The starting design is a 117-residue nanobody that sits against a beta/gamma crystallin, touching it mainly through its CDR2 and CDR3 loops and the neighboring framework. Nothing here was measured: structures and outcomes alike are computed predictions.

Target: MLRQIGLTWAAALLATMPLAAQDIMDGAAFDAHVTGRTITFRTDTTDVYGVERYMPGRRVMWSSVEGICQYGVWFESKGDICFRYDHDPEHKCWTIYDEPGGIRGVYTTSPPYTVIYEVPDADTPLICNDLSS

Starting binder: EVQLVESGGGLVQPGGSLRLSCAASGGTSSLGLVGWFRQAPGKEREFVAAIYTSSGRAAYADSVKGRFTISADNSKNTAYLQMNSLKPEDTAVYYCAKLDPPPGTDWGQGTLVTVSS

Predicted structure:
Amino acid sequence: MLRQIGLTWAAALLATMPLAAQDIMDGAAFDAHVTGRTITFRTDTTDVYGVERYMPGRRVMWSSVEGICQYGVWFESKGDICFRYDHDPEHKCWTIYDEPGGIRGVYTTSPPYTVIYEVPDADTPLICNDLSS
Amino acid sequence: EVQLVESGGGLVQPGGSLRLSCAASGGTSSLGLVGWFRQAPGKEREFVAAIYTSSGRAAYADSVKGRFTISADNSKNTAYLQMNSLKPEDTAVYYCAKLDPPPGTDWGQGTLVTVSS
């Protein structure tokens, strides 16, 4: 009975547990979701990890500290969404998952493979000041 | 994983100078955009200076302009903060962090700078 409860529970998982979003977003899906938006990202420990504005032409502006922005572009590579920011030749790649609250990104370029989440309905402004020197 | 370690803090008299170091270890990435921040007791952490290590372009908080200089030595994966004309209000724990995505995720111990006569 207890062993069959475990099997029944495993079989019932298909019927009773909500399915998480399983789709990896390709470049077209990502473009459709982000372009024209300013999106706030969080981690499990940080409510505002960063803010990114997505502009036509696959252009971006990223900020993790108010007043300091990095400009760049994104592109699809090997199933990931990759970013190249100006003045930094390193490409930064994420696997992007489509989920009910927005996108979830898993960093793939190097450890610790940071996980970020879109914050739905956030209104965190993107503020970019000129670099003074 | 890239780890950033601050060093070079200490006790100095007003008008004195210190040079802080921000050394990276682990990973194969360039530093990218590196920033210095400081936190005085009972205050929020504040931005001090940042540098794009590939170009050397730098930015400074208004309170430190003309007194502090940020630089980088890419062969050593190290950023430096030269602090001149130090004032008592510069007393804080100083932290460095990688600011390009993904930014550094954890603040380290920092390095204490005390400016006092």

Residues are numbered sequentially along each chain, not by an antibody scheme. The binder's CDR3 lays Pro101, Pro102 and Pro103 across an aromatic patch of the target, while CDR2 meets target His87 and Leu131. The binder's framework residues Phe37 and Phe47 cover target Val65 and Ile68.

Round 1 tries the mutations Leu33Val, Tyr52Trp and Pro103Gly. Leu33 touches target Gln70, Tyr52 meets target Cys69, His87 and Leu131, and Pro103 rests on target Tyr49 and Ser64. Should the binder carry all three, its predicted affinity will hold about steady. Val33 and Trp52 keep target Gln70 and His87, but the other contacts fade, suggesting they are dispensable. The parent sequence, the best design so far, stays as it is.

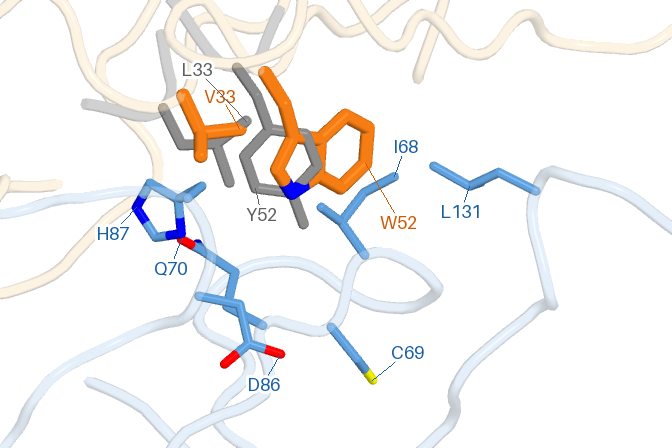
Tyr52Trp and Leu33Val near target Gln70, His87 and Leu131, with old side chains gray, new ones orange and target residues blue. Here and below, any dashes link polar atoms that lie close in one sampled model; only those that persist from model to model count as bonds in the text.

Round 2 combines Ser54Gly, Arg57Ser and Ala58Ile. Ser54 hydrogen-bonds to the backbone of target His87, while Arg57 leans on target Leu131 and Ala58 grazes it. With these present, the binder's grip is expected to stay much the same. Gly54 and Ser57 let go and Ile58 adds little, so the lost contacts probably counted for little too.

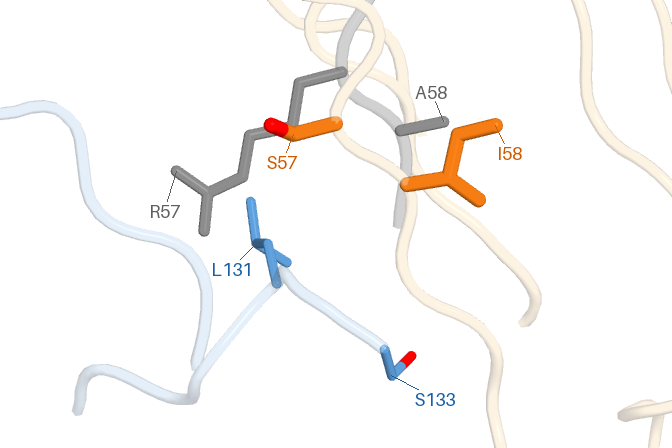
Arg57Ser and Ala58Ile beside target Leu131 and Ser133.

Round 3 brings Ser54Arg, Pro101Ile and Pro102Asn. Besides that same serine, it replaces the prolines covering target Trp62, Tyr85, Trp94 and Tyr107. In the modelled complex, this variant binds less favorably than the parent sequence. No reliable placement emerges, perhaps because the rigid prolines were holding CDR3 in shape.

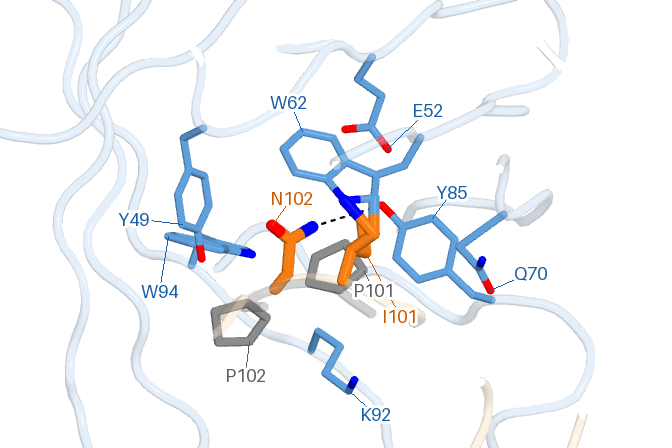
Pro102Asn and Pro101Ile with target Trp62, Tyr85 and Trp94.

Round 4 pairs Ala58Thr, at the edge of target Leu131, with Pro102Phe, over target Trp94 and Tyr107. If these were made, binding would probably be compromised. Phe102 keeps both aromatic partners and adds target Lys92, but the binder shifts and its Pro103 leaves target Tyr49. The contacts alone do not explain the decline.

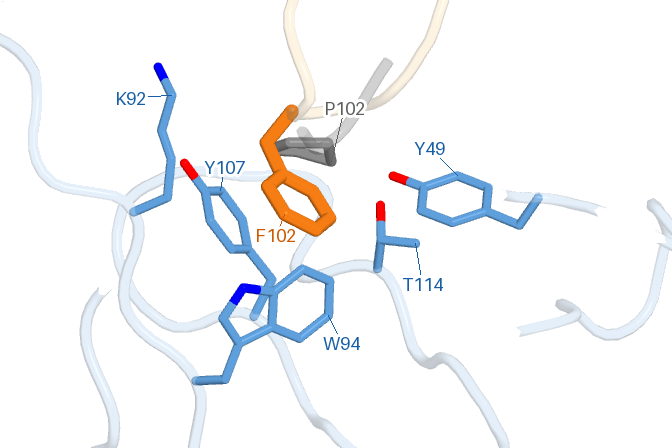
Pro102Phe among target Lys92, Trp94 and Tyr107.

Round 5 repeats Ala58Thr and Pro102Phe and adds Leu99Gln, where leucine lies against target Ile68. Our model suggests that the trio hinders recognition. The binder's position is uncertain, though a polar amide is plausibly a poor partner for a greasy isoleucine.

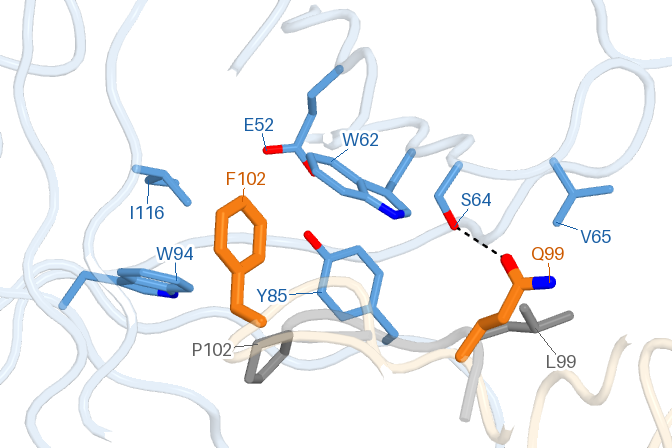
Pro102Phe and Leu99Gln with target Trp62, Val65 and Trp94.

Round 6 tests Ser55Gln, Leu99Trp and Asp100Trp. Ser55 has no lasting partner, Leu99 touches target Ile68, and Asp100 forms a salt bridge with target Lys92, close to the like-charged target Asp88. Should the binder carry these, its predicted affinity will fall sharply. There is no trustworthy arrangement to inspect, but crowding and the missing salt bridge are reasonable suspects.

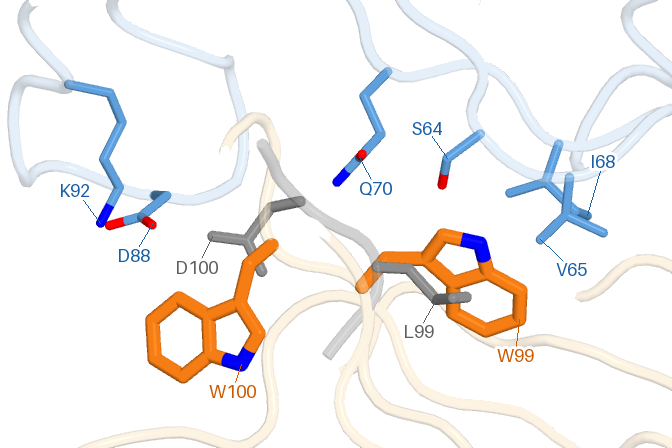
Leu99Trp and Asp100Trp near target Ile68, Asp88 and Lys92.

Round 7 makes Arg57Ser, Leu99Ile and Pro102Arg, at positions touching the target's Leu131, Ile68 and Trp94/Tyr107 pair, respectively. Provided these are present, the binder's hold is predicted to tighten. The binder shifts, and its Arg102 lies along target Lys92 and Tyr107 while hydrogen-bonding to the backbone of target Ser110 and Pro112. Ile99 keeps target Ile68, and the binder's Phe47 and Ala59 gain target Asn129. Arginine's long reach may help, though no mutation can take sole credit. All three enter the parent sequence.

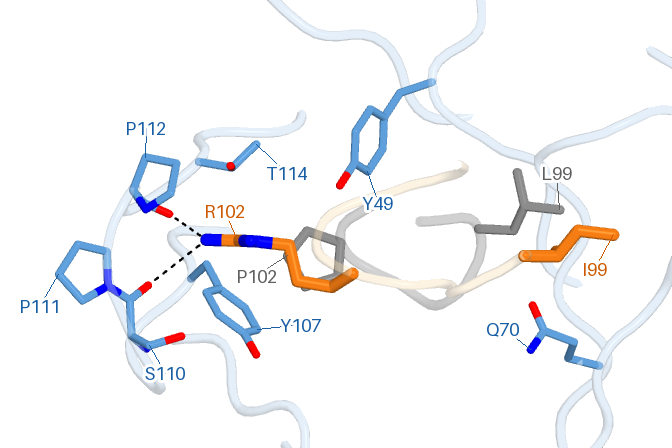
Pro102Arg and Leu99Ile with target Gln70, Tyr107, Ser110 and Pro112.

Round 8 is Ser55Asp alone, replacing a serine that now brushes target His87. In the computed complex, the variant binds more favorably than the parent sequence. Asp55 hydrogen-bonds to that histidine, likely because a carboxylate is a good acceptor for the ring's NH. It is carried forward.

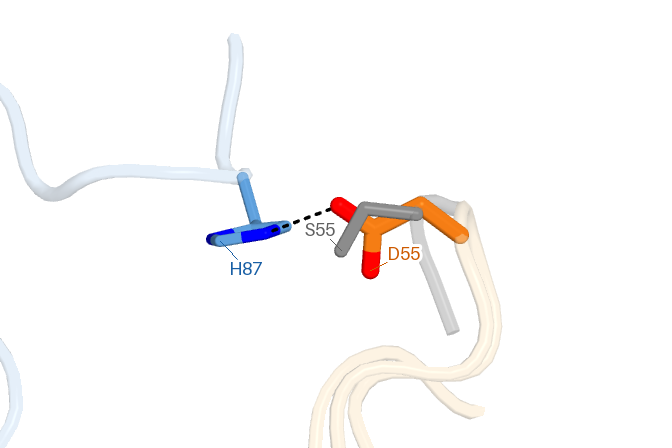
Ser55Asp beside target His87.

Round 9 applies Ile99Leu and Thr105Ile. Both old residues touch target Val65, and Ile99 also meets target Ile68. If these changes were made, binding would probably be badly compromised. Leu99 retains only the Ile68 contact, Ile105 merely skims the surface, and the binder's Phe47 and Ala59 lose target Asn129. A close fit around target Val65 seems to matter, though either mutation could be responsible.

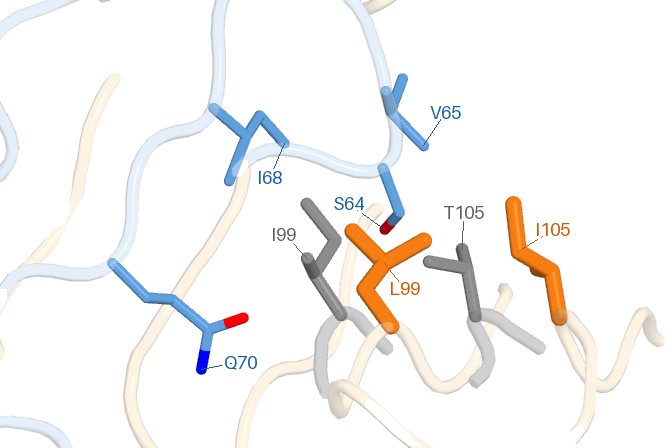
Ile99Leu and Thr105Ile near target Val65 and Ile68.

Round 10 tries Gly32Phe, at a CDR1 position with no regular contact. Our model suggests that it hinders recognition, even though the ring reaches target His87 and Asp88. Covering a charged aspartate with a nonpolar group may be costly, or the loop may need glycine's flexibility.

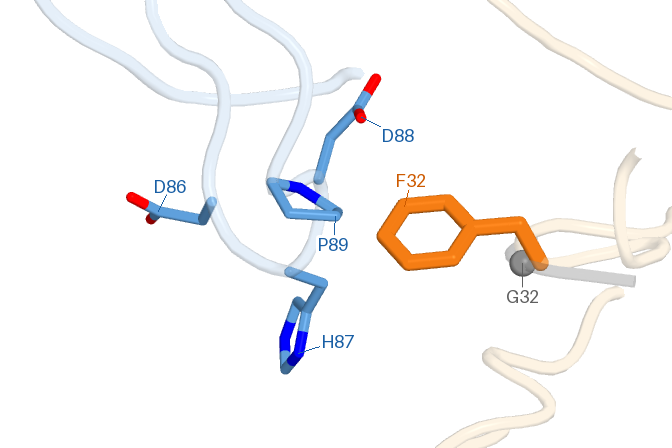
Gly32Phe beside target His87 and Asp88.

Round 11 joins Ser54Asp with Arg102Tyr. Ser54 now only grazes target His87, while Arg102 spans target Lys92, Trp94 and Tyr107 and hydrogen-bonds to target Pro112 and Thr114. Should the binder carry both mutations, its predicted affinity will rise. Asp54 takes over the bond to target His87 from its neighbor Asp55. Tyr102 rests on target Trp94 and Tyr107 and hydrogen-bonds to target Thr114, so a ring with a polar tip plausibly suits this patch. Their separate effects are unknown, and both join the parent sequence.

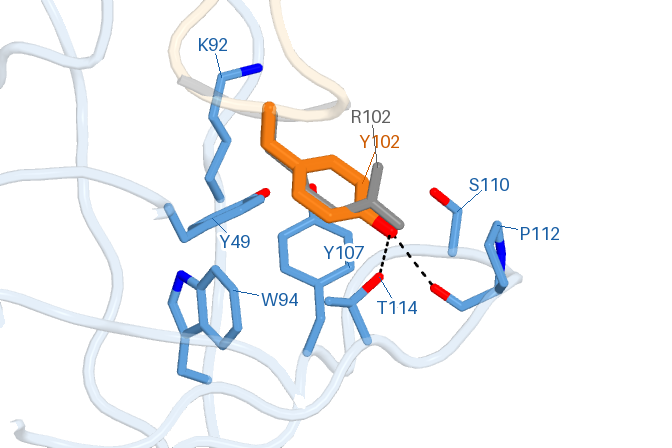
Arg102Tyr among target Trp94, Tyr107 and Thr114.

Round 12 combines Gly32Phe, Tyr102Arg and Pro103Trp. Gly32 is free of the target, Tyr102 sits as just described, and Pro103 skims target Tyr49. With these present, the binder's hold is expected to loosen. Arg102 turns to form a salt bridge with target Glu52, and Trp103 takes up target Tyr107. Meanwhile Ile99 loses target Val65 and Pro101 loses target Trp62, which may outweigh the gains.

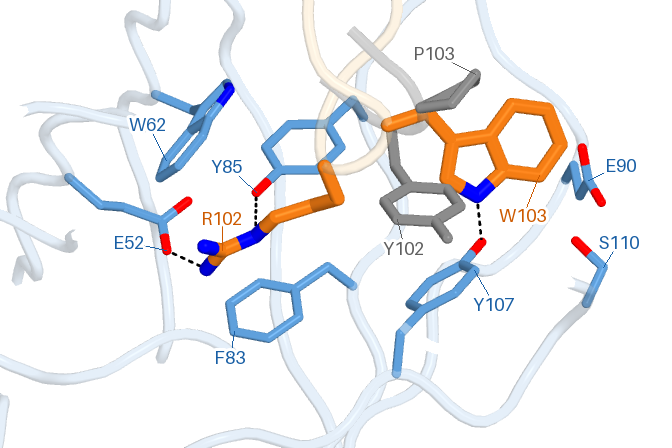
Tyr102Arg and Pro103Trp with target Glu52, Trp62, Tyr85 and Tyr107.

Round 13 makes only Gly32Phe and Tyr102Arg, replacing the free glycine and the tyrosine on target Trp94, Tyr107 and Thr114. In the modelled complex, this variant binds far less favorably than the parent sequence. Phe32 meets target His87, and Arg102 bonds to the backbone of target Ser110 and Pro112. Leaving target Trp94 and Thr114 may hurt, but the contacts do not explain so large a drop.

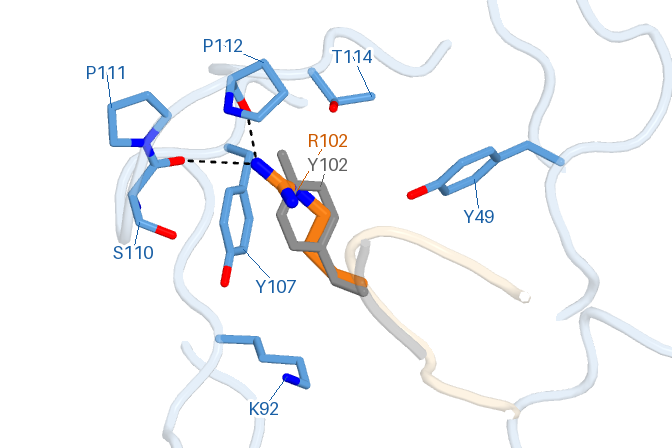
Tyr102Arg near target Tyr107, Ser110 and Pro112.

Round 14 tests Ser30Arg, Tyr102Arg and Pro103Trp, changing a serine with no steady partner along with the same tyrosine and proline at the aromatic patch. If these were made, binding would probably suffer. Arg30 bonds to the backbone of target His87, Arg102 meets target Tyr49 and Lys92, and Trp103 finds target Pro112. Apparently these do not make up for the tyrosine's fit.

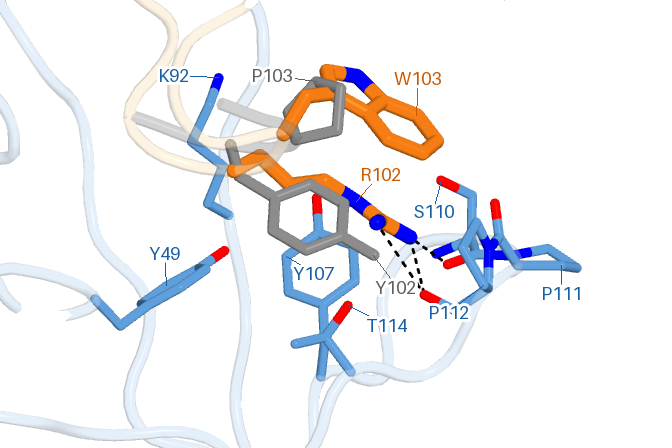
Tyr102Arg and Pro103Trp with target Tyr49, Lys92 and Pro112.

Round 15 pairs Gly32Phe with Pro103Trp, where the only existing contact is the proline's brush with target Tyr49. Our model suggests that the pair hinders recognition. Phe32 reaches target His87 and Asp88, and Trp103 target Pro112. However, Asp100 loses its salt bridge to target Lys92 and Thr105 leaves target Val65, hinting that the added bulk unsettles CDR3.

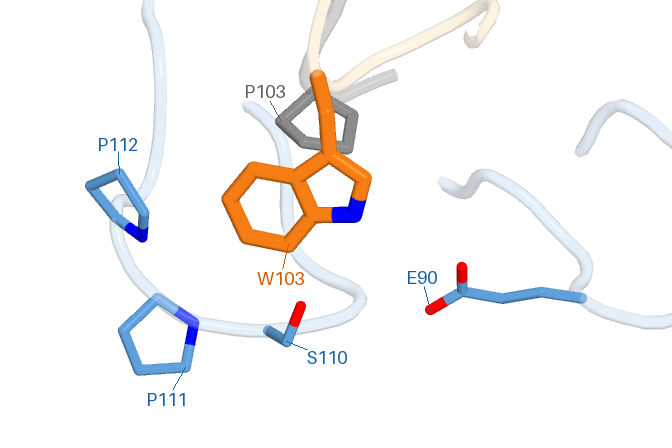
Pro103Trp beside target Pro111 and Pro112.

Round 16 tries Asp54Gln and Pro103Trp, replacing the aspartate bonded to target His87 and the proline near target Tyr49. Should the binder carry both, its predicted affinity will drop steeply. Trp103 settles on target Tyr107, Pro112 and Thr114, but Gln54 hardly reaches the histidine, and the binder's Asp100 again loses its salt bridge. Giving up polar anchors in both loops may explain the size of the fall.

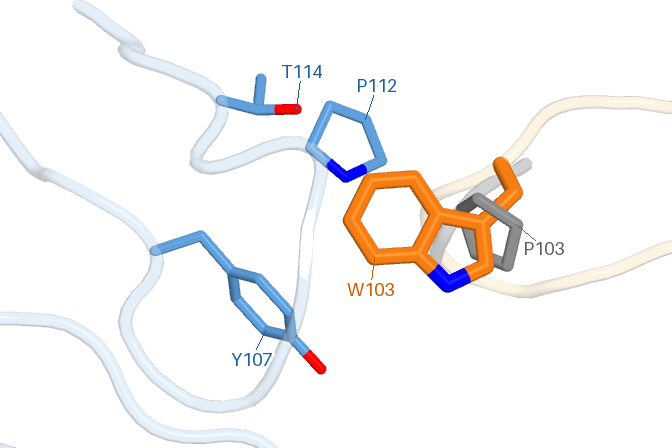
Pro103Trp among target Tyr107, Pro112 and Thr114.

Round 17 is Ile99Tyr, where isoleucine nestles against target Val65 and Ile68. Provided tyrosine is there, the binder's hold is predicted to loosen. The ring keeps both partners, adds target Ser63 and Gln70, and hydrogen-bonds to the backbone of target Ser64 and Ile68. These richer contacts do not explain the result, although the site may simply favor a compact, nonpolar side chain.

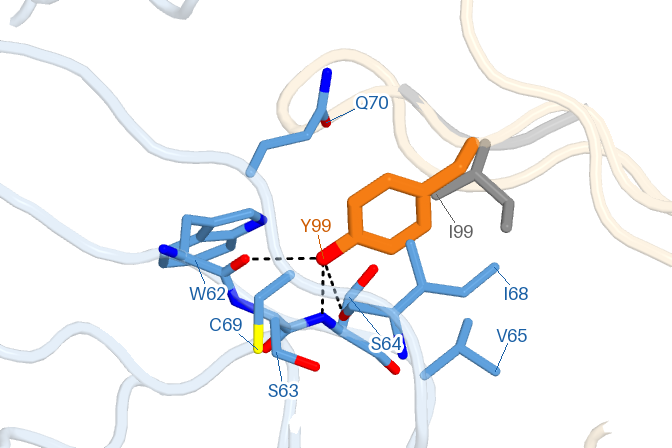
Ile99Tyr near target Ser64, Val65, Ile68 and Gln70.

The best design overall comes from round 11 and is predicted to bind far better than the start. It carries Ser54Asp, Ser55Asp, Arg57Ser, Leu99Ile and Pro102Tyr.

Final binder: EVQLVESGGGLVQPGGSLRLSCAASGGTSSLGLVGWFRQAPGKEREFVAAIYTDDGSAAYADSVKGRFTISADNSKNTAYLQMNSLKPEDTAVYYCAKIDPYPGTDWGQGTLVTVSS

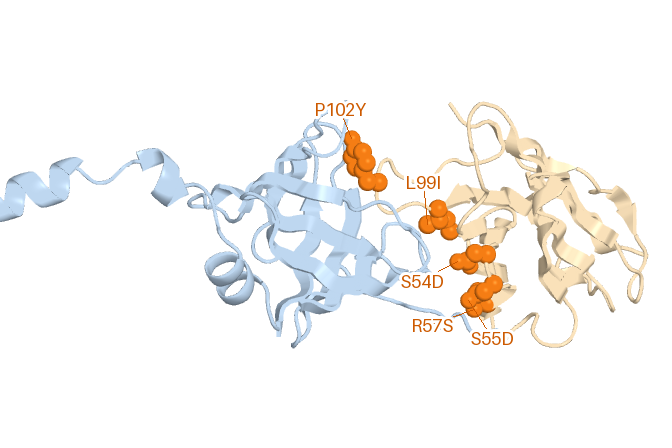
The final complex, with the target pale blue, the binder pale orange and side chains that differ from the start as orange spheres.

The predictions favor a binder whose CDR3 fits the target's aromatic patch, with Pro101 on target Trp62 and Tyr85, and a side chain at 102 that can both cover target Tyr107 and hydrogen-bond beyond it, as tyrosine does. Beside these, the best design keeps Asp100 paired with target Lys92. The target's Val65 and Ile68 appear to want snug, largely nonpolar cover, supplied by the binder's Ile99, Thr105, Phe37 and Phe47. Target His87 favors an aspartate at binder position 54 or 55, while a small serine is enough at 57.

The predictions disfavor phenylalanine at binder position 32 and tyrosine at 99, each tested alone. Every combination with tryptophan at 103 also fares worse, as does every one that gives up the Asp100 salt bridge. On this target, extra bulk often adds contacts while lowering predicted affinity.